Client: My target is an HxlR family transcriptional regulator from Arthrobacter sp. JUb115, with this sequence: MDEQPPWNVMVASCPSRTSLARIANKWTAMTVIALSKGRLRFGEIRKAVDGITGKVLADTLRDLERDGIVSRTAYDQMPPRVEYELTDLGQTLRQPLEALGQWAETHFTEVETARASYDEKLAAADIAVR

My starting binder is a 119-residue nanobody: QVKLQESGGGLVQPGESLTLSCAVSVRDPDISSMGWYRQAPGKQREMVASIFFFGVKIYLDSVKGRFTVSRDNTKNTVKLQMNSLKPEDTAIYYCNAELRGGGGYIDYWGQGTQVTVSS

Predicted starting complex, target first:
Amino acid sequence: MDEQPPWNVMVASCPSRTSLARIANKWTAMTVIALSKGRLRFGEIRKAVDGITGKVLADTLRDLERDGIVSRTAYDQMPPRVEYELTDLGQTLRQPLEALGQWAETHFTEVETARASYDEKLAAADIAVR
Amino acid sequence: QVKLQESGGGLVQPGESLTLSCAVSVRDPDISSMGWYRQAPGKQREMVASIFFFGVKIYLDSVKGRFTVSRDNTKNTVKLQMNSLKPEDTAIYYCNAELRGGGGYIDYWGQGTQVTVSS
């Protein structure tokens, strides 16, 4: 019969926890989604991922390349052209990251209402302590 | 069956605006992205705008700032607001939807709607 994978994210010493932490990042998620339709240049990714800085995007792409999720191709031409694309491994991340994004979009108002209620309680408690 | 129906094309003058709309008809849809492609005579079909679940939007450089893509997940519709239209925007515009299924993603296409910007 099939055996369980040797890795378990619920085990504190398991290296798979590090991979989970790296991909559970909004910039990583948005970058992976931006590359879903094909290869893009750095500037095109930056435009697609609203609010990301050049430094954060460069770091994100480097980490994703190091993890085998993104591949970088430099074309020998003038001026040099560099493109990024998802690897086959990177394509497997689309579904889980899309699921998280859908949850966030679906529940945005509920979360913001809860945060506002929490902040009101803190403000009222501060006044009462006076 | 997955069906895509475009509407909103037509003939306009330079500088005018159009709104394209597309509805995706499918039982229990699991849509990853929706968008618009265009094809001018003698040219290959090119992506104009795509919108994903995180609100990630990708635009062709020549339309950025003039076109805005949006989607309504409750009605499975995608819209393209096209402002400041130019003669070079003349093309057949195709709705695209990418659905999750069968362990992967499948692209579906509409029949196209003509947009003509007079010179």

How does it sit on the target?

Consultant: It has no reliably predicted position, so its contacts cannot be assigned. The structures, and every verdict on whether binding rises, falls or holds, are computed rather than measured. Numbering runs sequentially along each chain, without an antibody scheme. Each trial makes substitutions in the best binder so far, the template, and is compared with it.

Client: In the first trial, does predicted binding go down after F53Y and Y105F?

Consultant: Yes, it goes down. The binder gains a hydroxyl at position 53 in CDR2 and loses one at 105 in CDR3. Neither design has a dependable pose, so contacts cannot explain the drop. The starting design remains the template.

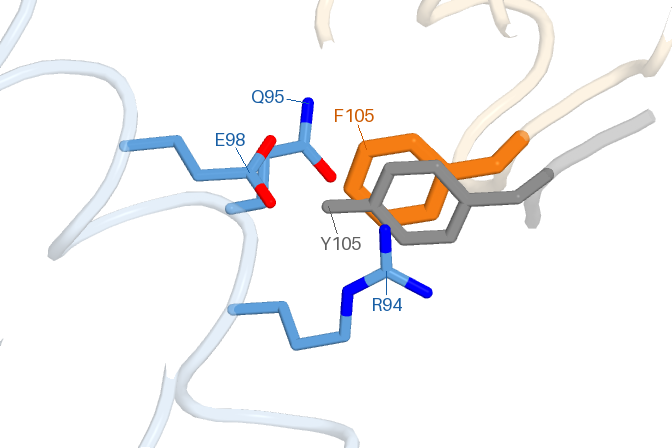
Y105F near target Arg94, Gln95 and Glu98, with the old side chain gray, the new one orange and target residues blue. Each close-up shows one of several predicted models, with close polar atoms joined by dashes; the discussion ignores those that don't recur across predictions.

Client: Could I31P give the binder a tighter predicted hold?

Consultant: No, the modelled hold stays similar. Proline restricts the CDR1 backbone, but the binder's Pro31 makes no lasting contact with the target. The template keeps Ile31.

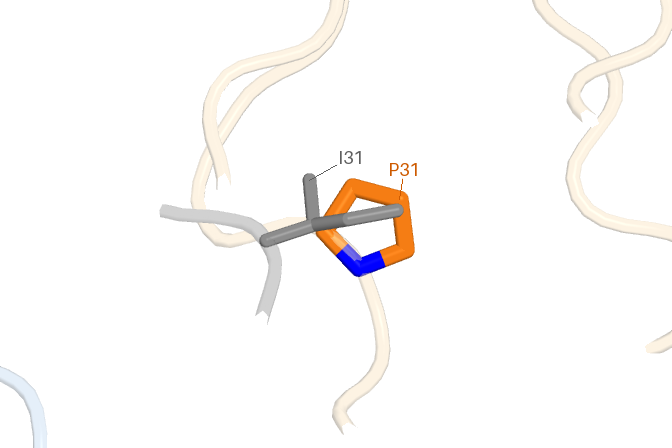
I31P, with no target residue close enough to be drawn.

Client: Should I prioritize N96S with Y105P?

Consultant: No, deprioritize it; predicted binding falls. In the binder's CDR3, an amide becomes a smaller hydroxyl side chain and an aromatic residue becomes proline. The placement is uncertain before and after, which leaves the cause open. Neither substitution is kept.

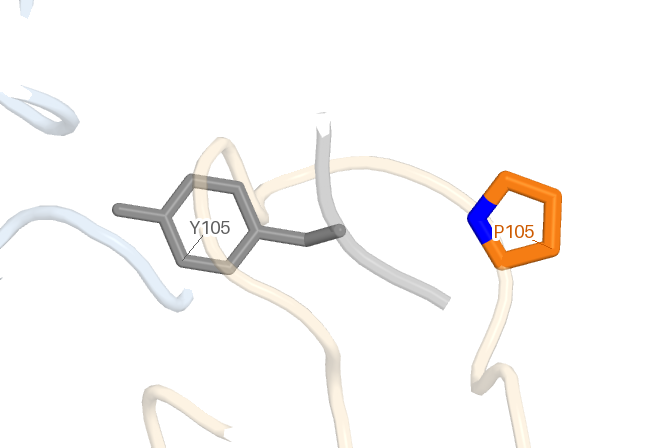
Y105P, with the old binder laid onto the new pose and no target residue near enough to draw.

Client: Is the F52Y variant expected to enhance binding?

Consultant: No, it is expected to reduce it. The only addition is a hydroxyl on the binder's Phe52 in CDR2. Without a trustworthy pose I cannot say what that group meets, and the phenylalanine stays.

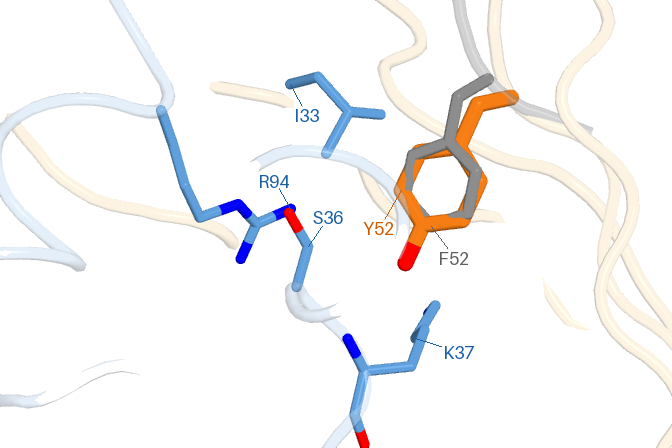
F52Y with target Ile33, Ser36, Lys37 and Arg94.

Client: Does computed binding drop after F53L?

Consultant: No, it rises sharply instead, and this becomes the template. The binder now takes a defined position, with its Leu53 against target Glu98 and Gln102. Both are polar at their tips but have carbon stretches that a leucine can rest on. The smaller, branched side chain may fit this helical surface where a rigid ring does not.

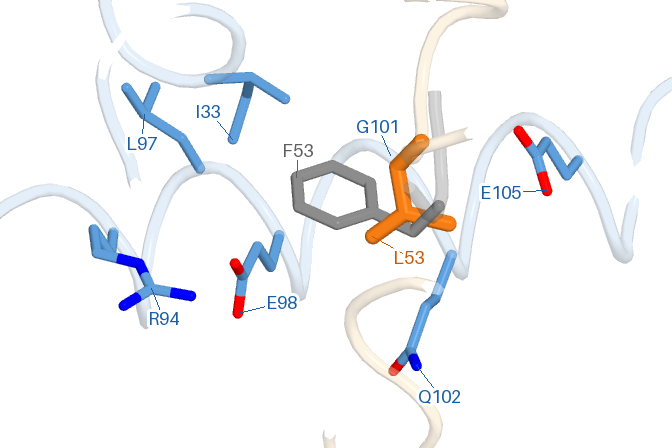
F53L amid target residues including Glu98, Gly101, Gln102 and Glu105.

Client: Could S33G with F54Y tighten the modelled hold?

Consultant: No, the predicted hold is far looser, so both are dropped. The binder's Ser33 only grazes target Lys37, and glycine has no consistent contact. The binder's Phe54 lies on a nonpolar patch of target Ala29, Met30, Ile33 and Gly101. Tyrosine stays there, but hydrogen-bonds to the backbone of target Leu97 and Gly101, while the old backbone bond to target Glu105 disappears.

Elsewhere, binder Glu98 gains a salt bridge with target Lys37, and binder Tyr105 packs against target Gln95. However, binder Ser32 loses its hydrogen bonds to target Arg94 and Glu98, as does binder Tyr37 to target Lys37. New contacts need not add up to a better interface, and either substitution could be responsible.

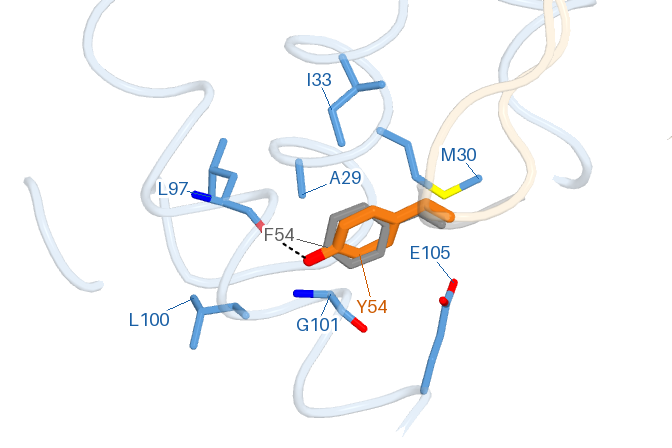
F54Y with target residues including Ala29, Met30, Ile33, Leu97 and Gly101.

Client: Does K57G with I58L deserve priority when I choose binders to make?

Consultant: No, computed binding falls steeply. In the template, binder Lys57 hydrogen-bonds to target Ala48, backbone to backbone, and binder Ile58 rests on target Ala34. The variant has no reliable pose and is set aside. Glycine could still make that bond, but its flexibility, or leucine's different branching, may unsettle this stretch of CDR2.

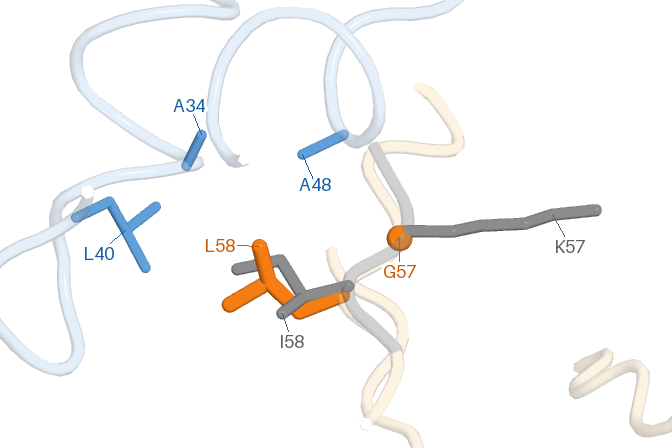
K57G and I58L with target Ala34, Leu40 and Ala48.

Client: Does D30N enhance predicted binding?

Consultant: No, it is essentially unaltered. The binder's Asp30 hydrogen-bonds to target Gln102, which the neutral asparagine only brushes, while binder Met47 gains contact with target Lys37. That hydrogen bond appears dispensable, though the template keeps Asp30.

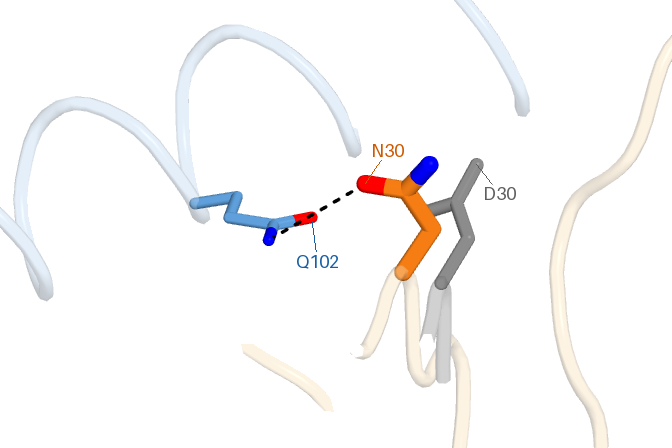
D30N beside target Gln102.

Client: After K57R and Y105E, does modelled binding go down?

Consultant: Yes, a long way, and the pose becomes uncertain, so neither is retained. The binder's Tyr105 lies against target Arg94 and Glu98, hydrogen-bonding to that glutamate and to the backbone of target Gln95. Glutamate at 105 removes the ring and may be repelled by target Glu98. Arginine preserves the charge at binder position 57, but its effect is not separated out.

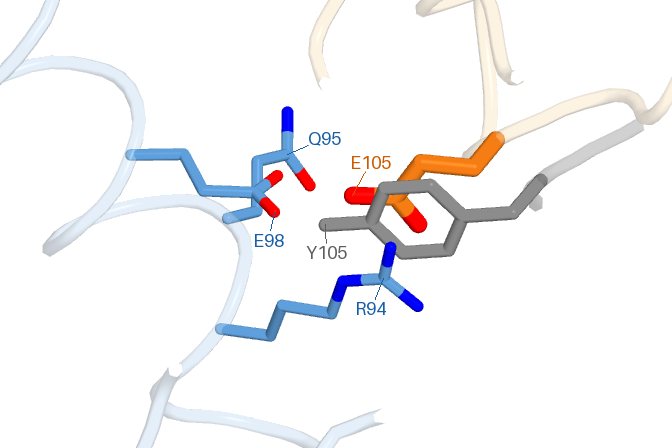
Y105E with target Arg94, Gln95 and Glu98.

Client: Might F54Y with Y105K give a firmer predicted grip?

Consultant: No, a much looser one, with no dependable placement. Lysine could in principle pair with target Glu98, but it lacks a flat ring and brings positive charge near target Arg94. The binder's Tyr54 also adds a polar group at a nonpolar patch. Either may hurt, and the template stands.

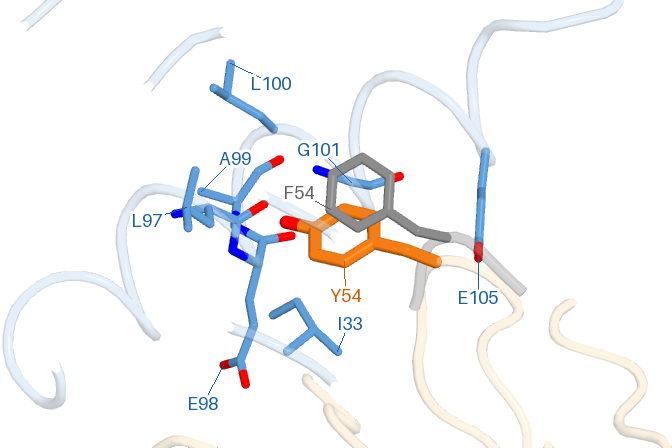
F54Y, with the variant laid onto the earlier design's pose, near target residues including Ile33, Leu97, Gly101 and Glu105.

Client: Should I move G101L up my list?

Consultant: There is no particular reason to; predicted binding is about the same. Neither the binder's Gly101 nor its replacement engages the target steadily, so the added hydrophobic bulk in CDR3 seems to find no partner. The glycine stays.

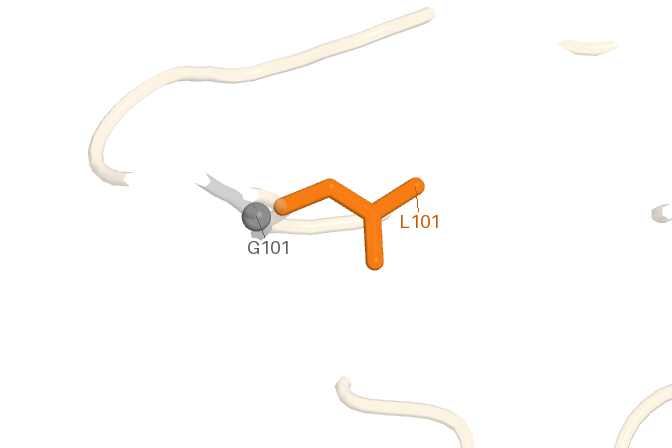
G101L in the binder, with no target residue within drawing range.

Client: Does the G102R variant improve computed binding?

Consultant: No, it is practically unaltered. Arginine offers reach and a positive charge, yet like the binder's original Gly102 it forms no persistent target contact. It is not carried forward.

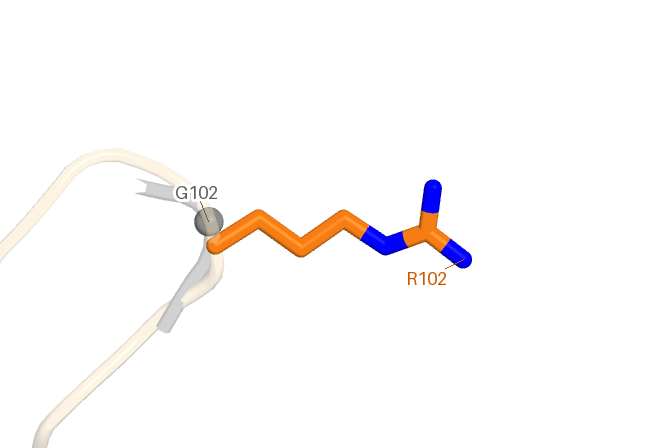
G102R in the binder, with no target residue close enough to show.

Client: Is binding predicted to go down after V56I?

Consultant: Yes, it goes down, and the template keeps valine. The binder's Val56 nestles among target Met30, Ile33, Ala34 and Ala48. Isoleucine touches the same residues, but binder Lys64 loses contact with target Lys47. The extra carbon may overfill a snug site and shift the neighboring framework.

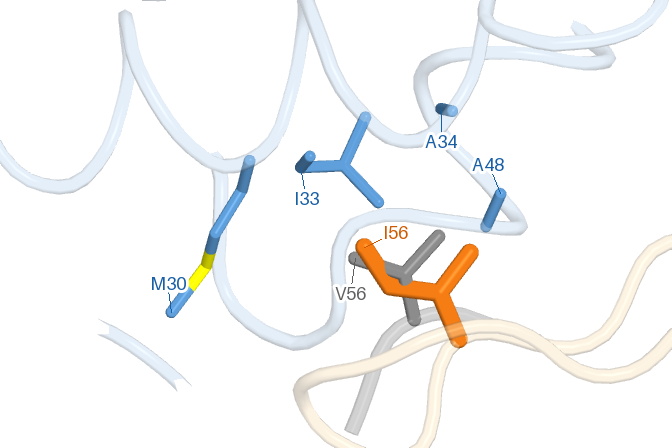
V56I among target Met30, Ile33, Ala34 and Ala48.

Client: Could N96S with Y105N make the computed hold tighter?

Consultant: No, it becomes far looser, and the binder no longer has a well-defined position. The template's Asn96 hydrogen-bonds to target Lys37, which serine may be too short to reach. Asparagine at binder position 105 probably cannot cover target Arg94 and Glu98 as the ring does. The effects cannot be separated, and both substitutions are discarded.

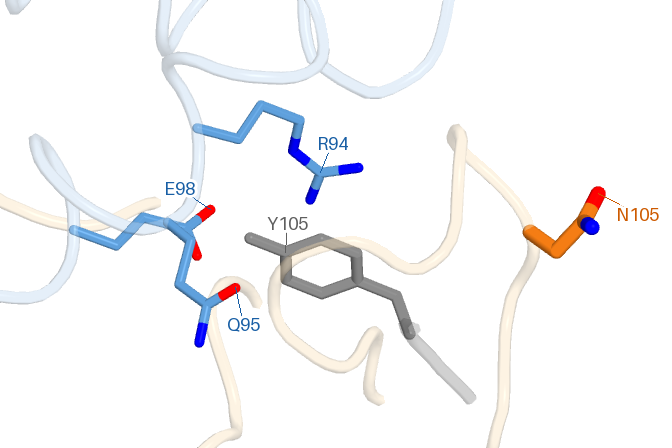
Y105N, with the variant laid onto the earlier design's pose, near target Arg94, Gln95 and Glu98.

Client: Should I prioritize D30P with Y105H?

Consultant: Yes, prioritize it; predicted binding rises, and both enter the template. The binder's His105 keeps an aromatic ring against target Arg94 and Glu98 and still hydrogen-bonds to the latter, though no longer to the backbone of target Gln95. Binder Pro30 merely skims target Gln102, but the backbone of neighboring Pro29 now bonds to that glutamine.

Binder Met47 and Phe52 gain contacts with target Lys37 and Ser36, respectively. Binder Tyr37 loses its hydrogen bond to target Lys37, and binder Arg100 its salt bridge with target Glu98. Proline may steady CDR1, and the smaller ring may seat better, but neither substitution can take the credit alone.

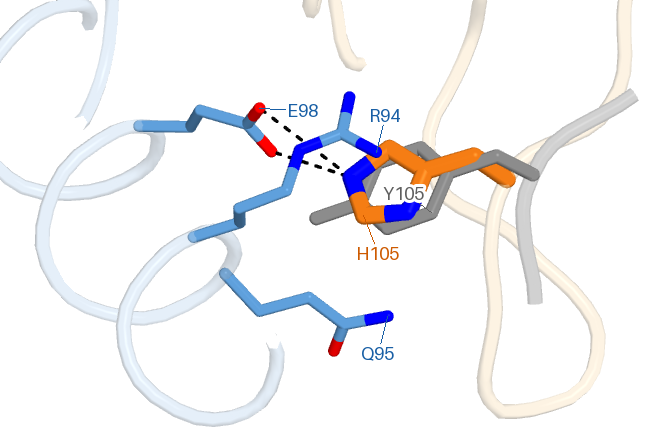
Y105H with target Arg94, Gln95 and Glu98.

Client: Does R100I with H105Y enhance modelled binding?

Consultant: No, it greatly reduces it. The binder's Arg100 lies along target Gln95 and Glu98 and hydrogen-bonds to target Gln102, whereas isoleucine scarcely reaches Gln95. Binder Tyr105 contacts target Arg94, Gln95 and Glu98, keeping the hydrogen bond to Glu98, but the contacts just gained by binder Pro29, Met47 and Phe52 disappear. Losing arginine's long, polar side chain is a plausible cause, although the return to tyrosine may contribute. The template is unchanged.

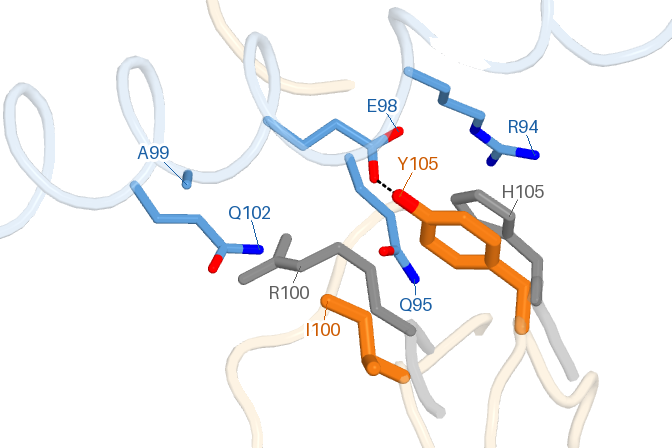
R100I and H105Y with target Arg94, Gln95, Glu98, Ala99 and Gln102.

Client: Does predicted binding decline with F52L?

Consultant: Yes, severely, so phenylalanine stays. The binder's Phe52 spans target Ile33, Ser36 and Lys37; leucine exchanges Ser36 for target Ala34. The backbones of binder Pro29 and Ile31 lose their hydrogen bonds to target Gln102, and binder Ser32 loses its bond to target Arg94.

Binder Tyr37 regains its bond to target Lys37 and binder Ile58 meets target Leu40, but binder Lys64 approaches target Arg41, another positive charge. I infer that the broad ring helps orient the binder so that CDR1 can engage.

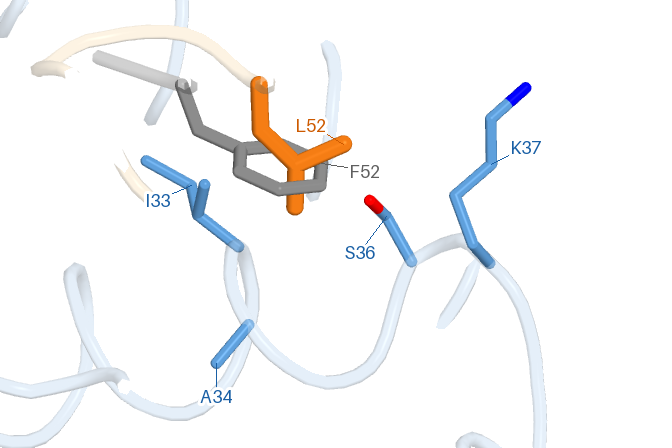
F52L with target Ile33, Ala34, Ser36 and Lys37.

Client: On the current template, could V56I give a tighter predicted hold?

Consultant: No, the hold is again looser, and valine is retained. Isoleucine still meets target Met30, Ile33, Ala34 and Ala48, and binder Ile58 gains contact with target Leu40. Yet binder Pro29 and Ile31 lose their backbone bonds to target Gln102, and binder Ser32 its bond to target Arg94. On both templates, extra bulk here seems to cost contacts farther away.

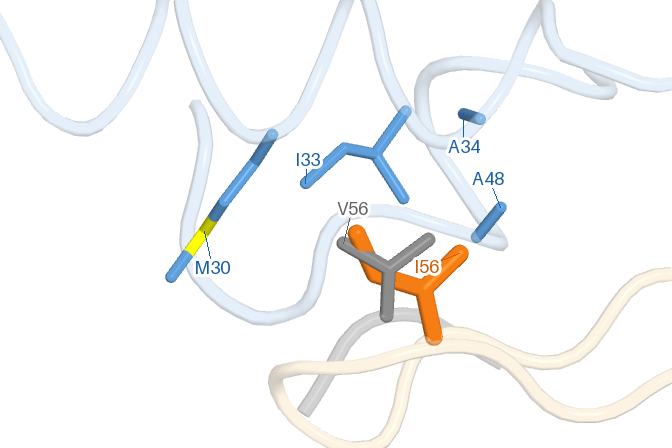
V56I beside target Met30, Ile33, Ala34 and Ala48.

Client: Which design comes out best overall?

Consultant: The one carrying D30P, F53L and Y105H. It is predicted to bind far better than the start, with moderate confidence in its interface. Its sequence is: QVKLQESGGGLVQPGESLTLSCAVSVRDPPISSMGWYRQAPGKQREMVASIFLFGVKIYLDSVKGRFTVSRDNTKNTVKLQMNSLKPEDTAIYYCNAELRGGGGHIDYWGQGTQVTVSS

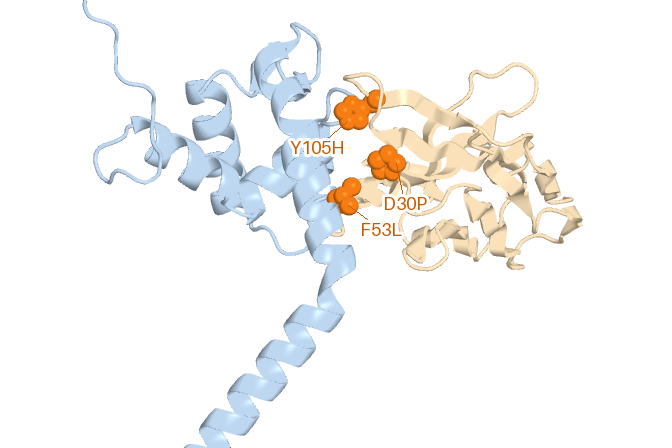
The whole final complex, with the target pale blue, the binder pale orange and the side chains changed by D30P, F53L and Y105H as orange spheres.

Client: What does this target want from a binder?

Consultant: The predictions favor a closely fitted, hydrophobic CDR2. Binder Phe52, Phe54 and Val56 surround target Ile33, while binder Leu53 rests on target Glu98, Gly101 and Gln102. Single substitutions show how specific the shapes are: leucine over phenylalanine at 53, the reverse at 52, and valine over isoleucine at 56.

Around that core, they favor polar partners. Binder Asn96, Glu98 and Asp107 engage target Lys37, binder Arg71 and Asn73 meet target Glu105, and the CDR1 backbone and binder Arg100 hydrogen-bond to target Gln102. Proline at binder position 30, arginine at 100 and a hydrogen-bonding ring such as histidine at 105 look favorable, though that evidence comes from paired substitutions.

Larger side chains at binder positions 101 and 102 bring no predicted benefit. The predictions argue against adding a hydroxyl to the binder's Phe52 and, less certainly because other substitutions accompany them, against tyrosine at 53 or 54, glycine at 57 and nonaromatic residues at 105.